A phenylalanine on one of the target's helices stood out at this site, with a proline-rich loop nearby and charged side chains around the edges. The target was an antibiotic biosynthesis monooxygenase from Paenibacillus, and the binder was a nanobody. All structures and binding outcomes here were computed predictions, and none came from an assay.

Target sequence: MYIEMLTIVVQEGFAEQVAARFTAPAEVEKAEGFLDLSVMAKRPSKGEQEVIVMIRWSSEAHWKAWEVSEPHLEGHRRERERGKPPFVVSSKSAVYAVHATKGPAGAE

Starting nanobody: QVQLQESGGGLVQPGGSLRLSCAASGSTVSRYAMGWYRQPPGKQREWVATIQPNGRLFYADSVKGRFAISRDNAKNTVYLQMNDLKPEDTAVYYCNAVKGWDSSWGQGTQVTVSS

Predicted starting complex, target first:
């Protein structure tokens, strides 16, 4: 399993806009190996709020295939032309290979 | 799309009050996250206040307790009531409307707080 994490810092009050943006119907959920997408918000601090968009992929190969796909590249081009919304303070991404997982007690 | 026009700026003494208005046309303000931003002289634009479509209110720490954002749906207008004004509140104030990931800006109105 391979995880992509987007860290988006927004002005307080805009976490719902991030959630709406990333849970709207899109091309990524149609991609082979897409498992799910979660949007998580940290408590606001100093008028800002950190929001994590976490995307789970079956494998690194699936994530790489998405990264070079036309739907993904087209999405990036449109965002570049549109520019960032004023409520986005910063954003960054990172990817992680899952090395270990632990289930609930008593699971078999 | 939505067009925005600010008014109500001016010169005021420290401790004074102003009420800014943002009149919208082309769409209804209740469908947008409506906000006020300001650009102090020589600085980057900064967020001031937001009213969400569901009516929730948010303020920057520097203005909490002094400023109040409100919405009048019948007049399709958003207001910023600014009380206890300070010299650091001097800026061009902009109205902004957000729907999804898109936004629209007004032209701005100057607020100057000087003794």
């Amino acid at each position: 399993m391979y995880i992509e994490m987007l860290t988006i810092v927004v002005q307080e009050g805009f976490a719902e806009q991030v959630a709406a943006r990333f849970t709207a119907p899109a091309e990524v959920e149609k991609a082979e190996g897409f498992l799910d997408l979660s949007v998580m918000a940290k408590r606001p601090s100093k008028g800002e709020q950190e929001v994590i968009v976490m995307i789970r992929w079956s494998s690194e190969a699936h994530w790489k295939a998405w990264e070079v796909s036309e739907p993904h590249l087209e999405g990036h081009r449109r965002e570049r032309e549109r520019g960032k919304p004023p409520f986005v303070v910063s954003s960054k991404s990172a990817v992680y290979a899952v090395h270990a997982t632990k289930g609930p007690a008593g699971a078999e | 799309q939505v067009q925005l026009q600010e008014s109500g700026g001016g010169l005021v003494q420290p401790g004074g009050s102003l009420r800014l208005s943002c009149a919208a046309s082309g769409s209804t303000v209740s469908r947008y996250a409506m906000g006020w931003y300001r650009q102090p002289p020589g600085k980057q634009r900064e967020w001031v206040a937001t009213i969400q479509p569901n009516g929730r209110l948010f303020y920057a720490d520097s203005v909490k307790g002094r400023f109040a954002i409100s919405r009048d749906n019948a007049k399709n207008t958003v207001y910023l009531q600014m009380n206890d004004l300070k010299p650091e509140d001097t800026a061009v104030y902009y109205c902004n409307a957000v729907k999804g990931w898109d936004s629209s800006w007004g032209q701005g109105t100057q607020v100057t707080v000087s003794s």

Residues are numbered sequentially along each chain, without an antibody numbering scheme. That phenylalanine was the target's F14, and the binder met it with A33 of CDR1, T50 of CDR2 and V98 of CDR3. The binder's W101 lay between the target's helix and its P85 to V88 loop, while framework residues Y37 and W105 rested on P86 in that loop. Each round edited the best design so far, called the working design.

The first round combined G100R and D102E in CDR3. G100 had only grazed the target's Q17 and F87, while D102 formed a salt bridge with the target's R82. With both edits, the complex was predicted to be far less stable. No reliable pose emerged, so the new contacts were unknown. Arginine may have needed room that glycine did not, or the longer glutamate may have misplaced the charge.

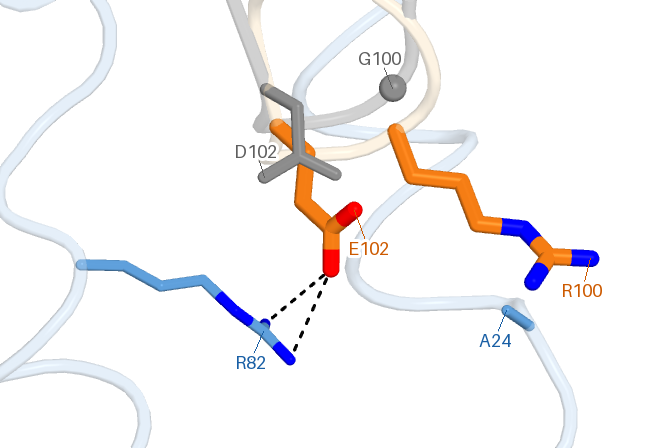
G100R and D102E near the target's A24 and R82, with old side chains in gray, new ones in orange and target residues in blue. Each close-up shows one of several predicted models, with close polar atoms joined by dashes; the text follows the consensus of the predictions, so the two can differ.

Round two paired F58M in CDR2 with D102S. F58 had packed against the target's E12 and G13, and D102 held the salt bridge. Predicted binding went down. M58 only brushed E12, and S102 hardly reached R82. Losing either a flat ring against the loop or a charge opposite the arginine could have explained the decline.

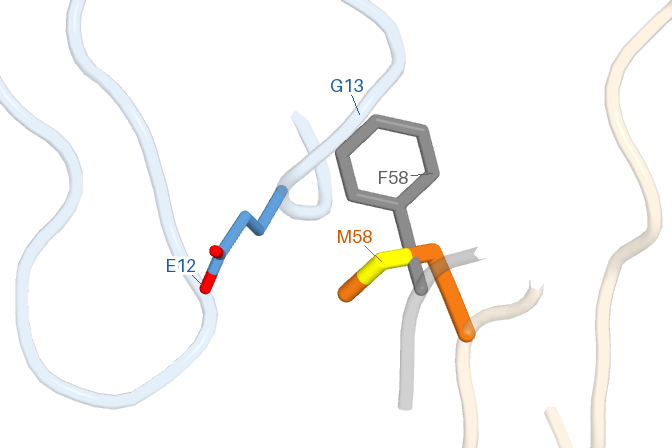
F58M beside the target's E12 and G13.

Round three made T50S, removing a methyl group from a residue that touched the target's F14. With serine installed, the nanobody was predicted to be an equivalent binder. S50 still contacted F14, so the methyl apparently added little. The edit was not kept.

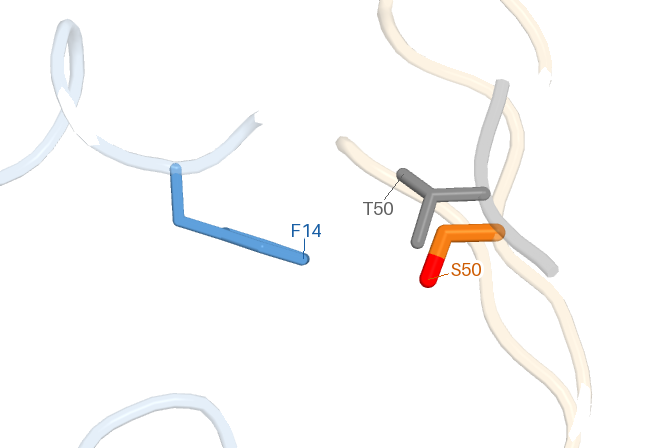
T50S beside the target's F14.

Round four tried A33V at another residue packed against the target's F14. The variant's predicted grip loosened. It had no trustworthy pose, but a plausible reading was that alanine already filled the space and a branched side chain crowded the ring.

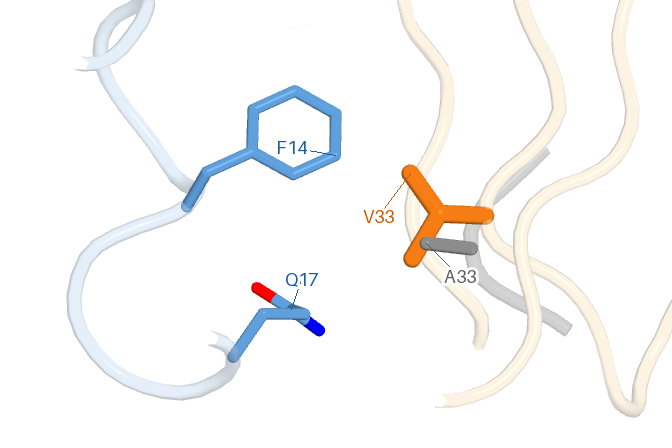
A33V near the target's F14 and Q17.

Round five combined A33N with V98A. Both old residues had touched the target's F14, and V98 also reached F87. Relative to the working design, the pair greatly weakened the predicted association, and the pose was again uncertain. Asparagine, like valine, was larger than alanine, which fitted the idea of little room at 33, although the trimming at 98 could also have contributed.

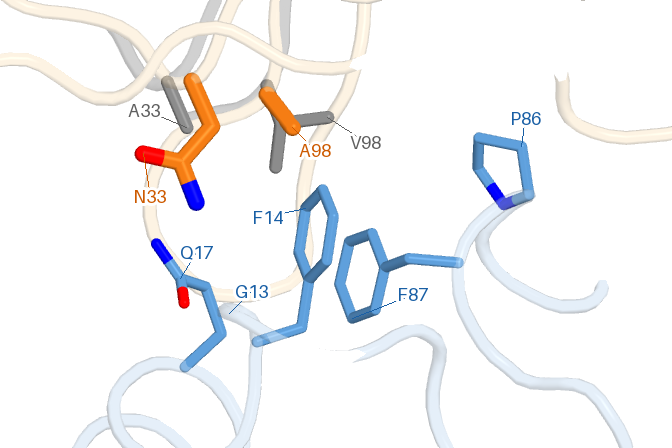
A33N and V98A among the target's G13, F14, Q17, P86 and F87.

Round six introduced V98G and D102G, removing the side chain that lay on the target's F14 and F87 and the one that paired with R82. The resulting complex was computed to be much less stable, with no dependable pose. Besides giving up those contacts, the added glycines probably made CDR3 more flexible and costlier to hold in one shape.

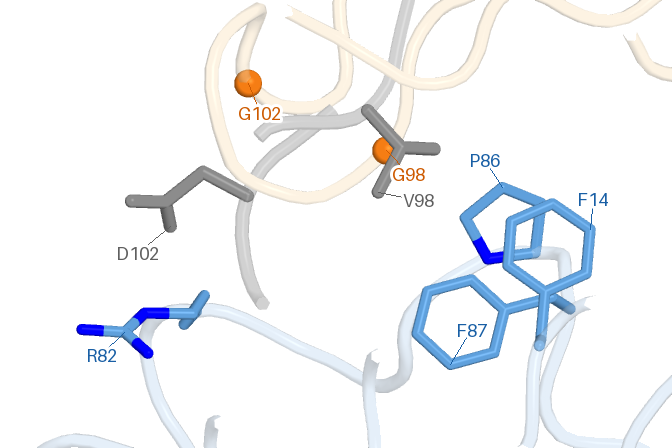
V98G and D102G, laid onto the earlier design's pose, with the target's F14, R82, P86 and F87.

Round seven made S103W in CDR3, where serine had touched only the target's P86. Predicted binding went up, and this variant became the working design. W103 spread along the target's R82, G83, K84, P85 and P86, and its backbone formed a hydrogen bond with R82. Aromatic rings pack well against proline and exposed backbone, which probably outweighed the loss of a hydrogen bond between the binder's Q52 and the target's Q17.

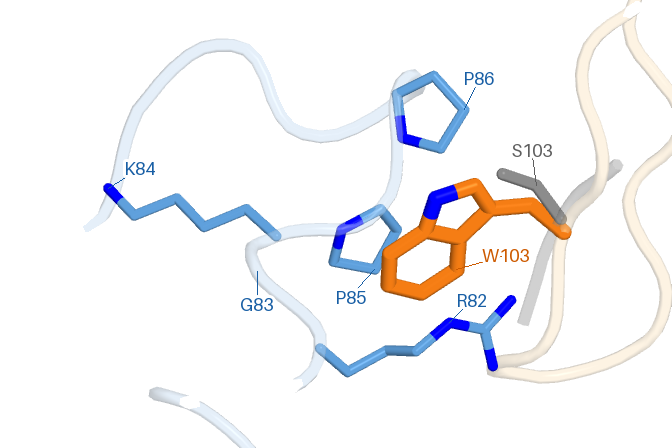
S103W along the target's loop from R82 to P86.

Round eight paired Q52Y in CDR2 with G100F. Q52 had been hydrogen-bonded to the backbone of the target's G13, and G100 lay just within reach of Q17 and F87. With both rings installed, the nanobody was predicted to be a far inferior binder, and it could not be placed with confidence. Either ring might have been too bulky, though this was the second steep decline to involve replacing G100.

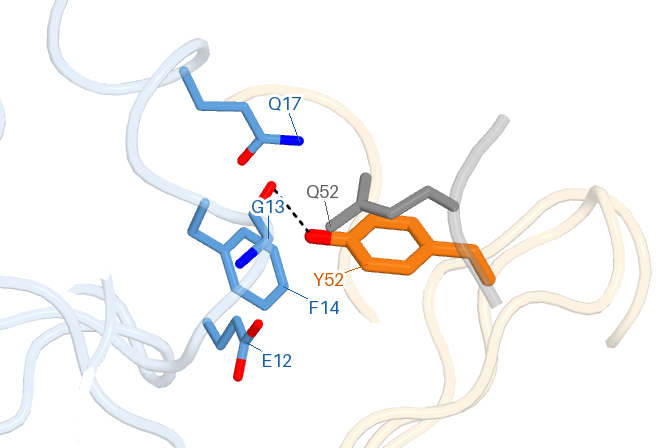
Q52Y near the target's E12, G13, F14 and Q17.

Round nine tested V98A alone, shortening the residue that packed on the target's F14 and F87. The modelled grip neither tightened nor loosened, and valine stayed. A98 gave up F14 but kept F87, so the extra bulk seemed dispensable. This pointed toward A33N as the main trouble in round five, although that round had lacked W103.

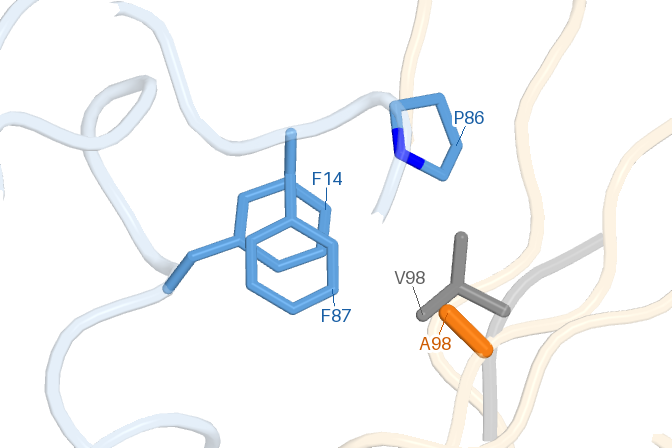
V98A with the target's F14, P86 and F87.

Round ten combined F58I and W103F. F58 had covered the target's E12 and G13, and W103 the stretch from R82 to P86. Compared with the working design, the edits sharply weakened the predicted association. I58 scarcely met its old partners, and F103 kept G83 through P86 but lost both the packing and the hydrogen bond with R82. The binder's R56 gained a salt bridge to the target's E12, and its V98 reached P86, evidently without compensating. Both positions may have needed their broader side chains.

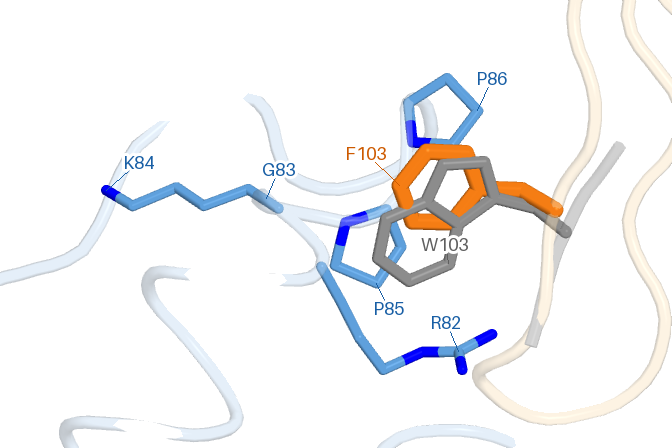
W103F against the target's R82, G83, K84, P85 and P86.

Round eleven brought T50L together with N96F at the base of CDR3. T50 had touched the target's F14, while N96 barely reached P86. With these edits the complex was predicted to be more stable, and both were carried forward. L50 covered the target's G13 as well as F14, and F96 sat against F14, P86 and F87. The binder's W47 now met F14, while A33 and V98 no longer did, and its Q52 touched the target's E16 and regained the bond to Q17. Replacing small polar residues with larger nonpolar ones probably buried this hydrophobic patch more fully, though the credit could not be divided.

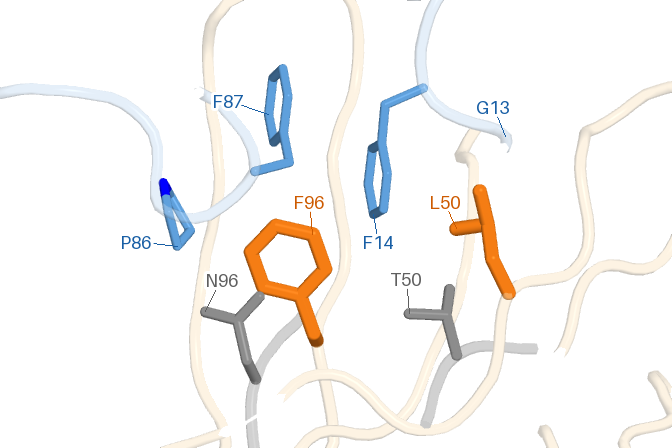
N96F and T50L around the target's G13, F14, P86 and F87.

Round twelve added a hydroxyl to each of two rings, with F58Y and F96Y. F58 had rested on the target's E12 and G13, and F96 on F14, P86 and F87. Computed binding fell. Y96 formed a hydrogen bond with the target's Q11 and kept P86, but left both phenylalanines, while Y58 traded the target's G13 for its G47. Neighbors shifted too: the binder's W47 lost F14, and L50 and Q52 lost G13. New hydrogen bonds, including ones from the binder's Y37 and Q52 to the target's backbone, apparently did not repay the disturbed packing.

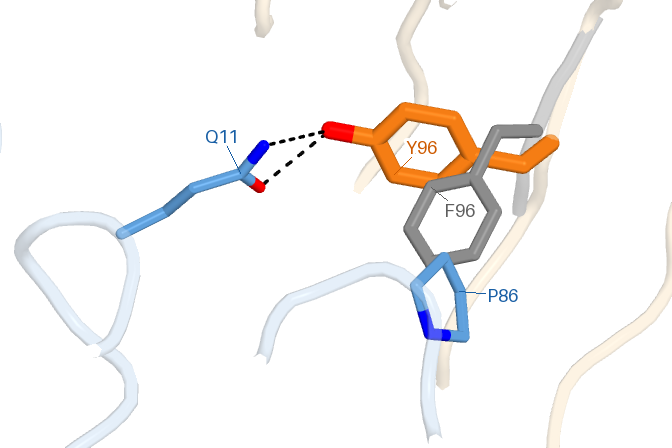
F96Y with the target's Q11 and P86, the old binder laid onto the new pose.

Round thirteen reversed a charge in CDR3 with K99E, where lysine had made no lasting contact with the target. With glutamate in place, the binder was expected to perform about as before. E99 made no lasting contact either, which likely explained the indifference, and lysine was retained.

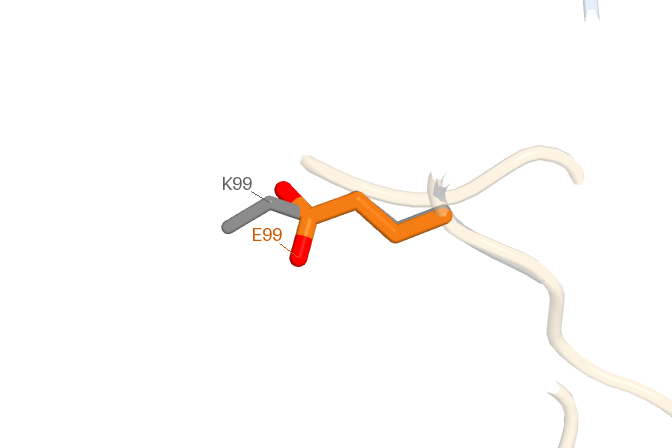
K99E, with no target residue close enough to be drawn.

Round fourteen made L50V, shortening the side chain that spanned the target's G13 and F14. The predicted hold on the target slackened. V50 kept F14 but lost G13, and the binder's Q52 came away from the target's E16. Since threonine and serine had also contacted only F14, leucine's reach seemed to matter more than being nonpolar alone.

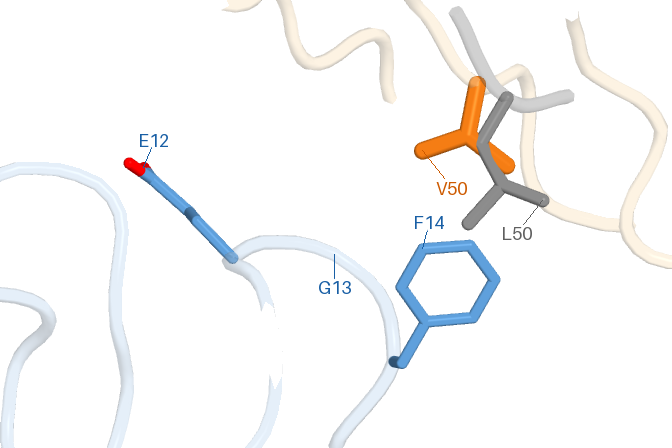
L50V beside the target's E12, G13 and F14.

Round fifteen combined V98A with W101F. V98 by then packed on the target's Q17 and F87, and W101 on Q17, V18, R21, P85, F87 and V88. Relative to the working design, the pair strengthened the predicted association, and both edits were adopted. A98 only skimmed its old partners. F101 gave up V88 but reached the target's F22, and the backbone of the binder's G100 gained a hydrogen bond to Q17. The smaller ring may have seated better between helix and loop. V98A had been neutral earlier, which hinted at W101F as the cause, but that test had preceded L50 and F96.

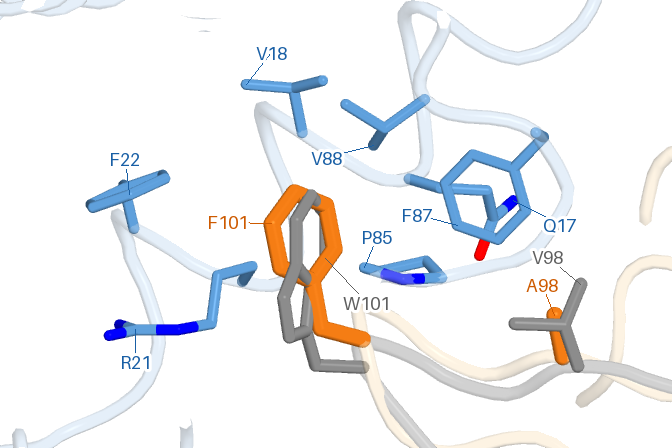
W101F and V98A among the target's Q17, V18, R21, F22, P85, F87 and V88.

Round sixteen tried L50I and F101L. L50 had covered the target's G13 and F14, while F101 contacted Q17, V18, R21, F22, P85 and F87. Given both edits, the modelled complex became far less stable. I50 lost G13, as valine had, and L101 lost Q17 and F22. Branching close to the backbone seemed to suit position 50 poorly, and leucine probably underfilled the space that a ring had occupied at 101.

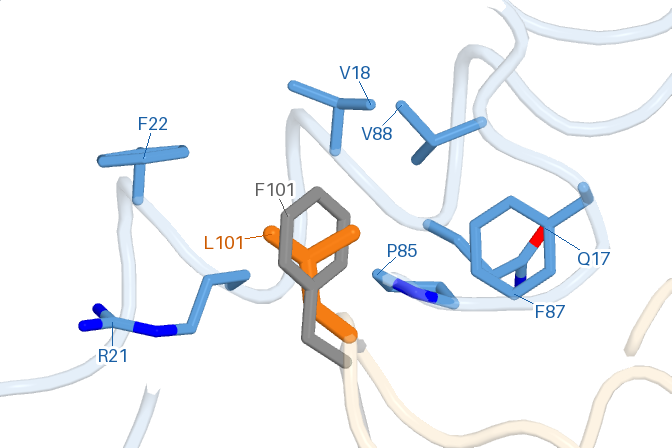
F101L among the target's Q17, V18, R21, F22, P85, F87 and V88.

Round seventeen made K99A, at a lysine that now lightly touched the target's Q17. Predicted binding stayed put. A99 made the same glancing contact, suggesting that the long charged side chain contributed little. The working design was unchanged.

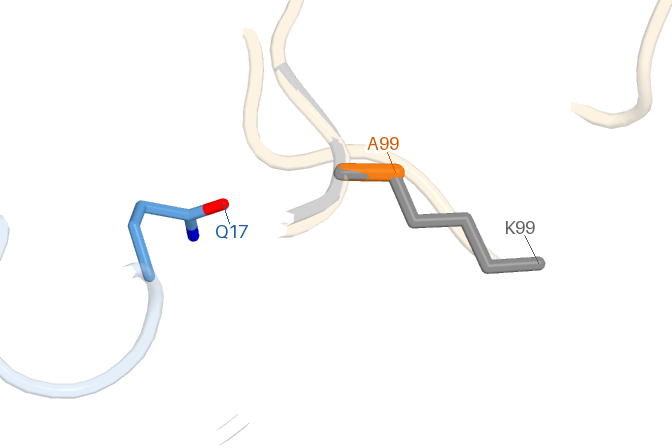
K99A near the target's Q17.

Round eighteen paired R31K in CDR1 with K99E. R31 had no persistent target contact, and K99 only brushed the target's Q17. With both installed, the nanobody was predicted to bind about equally well, and neither was kept. Neither new residue engaged the target steadily. The bond from the binder's G100 to Q17 disappeared without evident cost, so it was probably not essential.

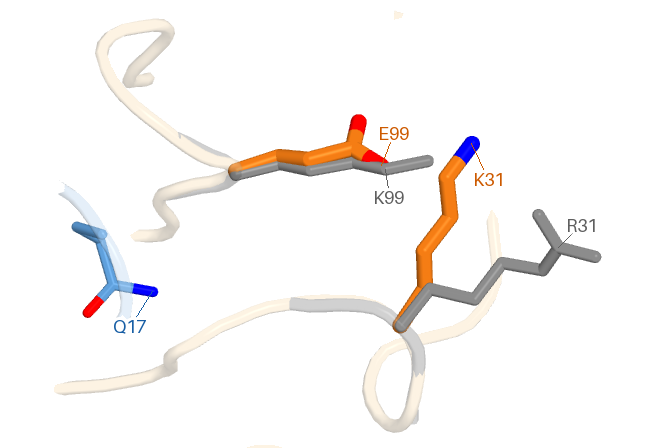
K99E and R31K, with the target's Q17.

Round nineteen combined G100Q and F101W. G100 had bonded to the target's Q17 through its backbone, and F101 had sat between helix and loop, reaching F22. The variant's computed grip loosened. Q100 lost that bond and leaned on the target's A20 and R21, while W101 regained V88 at the expense of F22. The result fitted a preference for glycine at 100, phenylalanine at 101, or both.

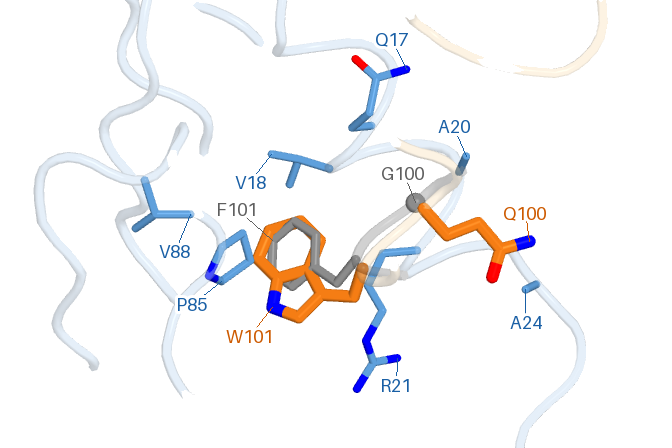
F101W and G100Q with the target's Q17, V18, A20, R21, A24, P85 and V88.

The best design overall was the one from round fifteen, carrying T50L, N96F, V98A, W101F and S103W. It was predicted to bind far better than the starting nanobody, and its interface was modelled with confidence.

Final nanobody: QVQLQESGGGLVQPGGSLRLSCAASGSTVSRYAMGWYRQPPGKQREWVALIQPNGRLFYADSVKGRFAISRDNAKNTVYLQMNDLKPEDTAVYYCFAAKGFDWSWGQGTQVTVSS

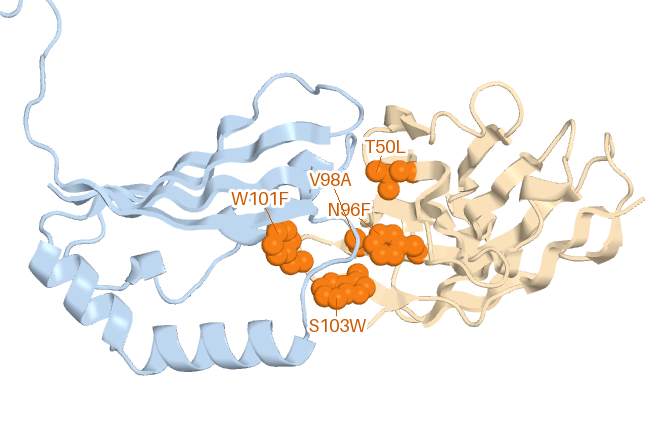
The whole final complex, with the target in pale blue, the binder in pale orange and side chains that differ from the start as orange spheres.

Taken together, the predictions favored a binder that covered the target's F14 and proline-rich loop with well-fitted nonpolar side chains. That meant leucine at 50 across G13 and F14, phenylalanine at 96 against F14, P86 and F87, phenylalanine at 101 reaching F22, and tryptophan at 103 along the loop from R82. Around this core, the favored design kept the binder's F58 on the target's E12 and G13, its Q52 bonded to G13 and Q17, and its D102 paired with R82, although those three were only ever changed alongside other residues.

The predictions disfavored enlarging the binder's A33 or putting a beta-branched residue in place of L50. In combined edits, they also went against replacing G100, adding hydroxyls at 58 and 96, removing the ring at 101 and putting extra glycines into CDR3. Alanine sufficed at 98, and the changes tried at 31 and 99 made little difference. Across the site, predicted binding depended on matching each side chain's shape to its space, and extra bulk helped only where there appeared to be room for it.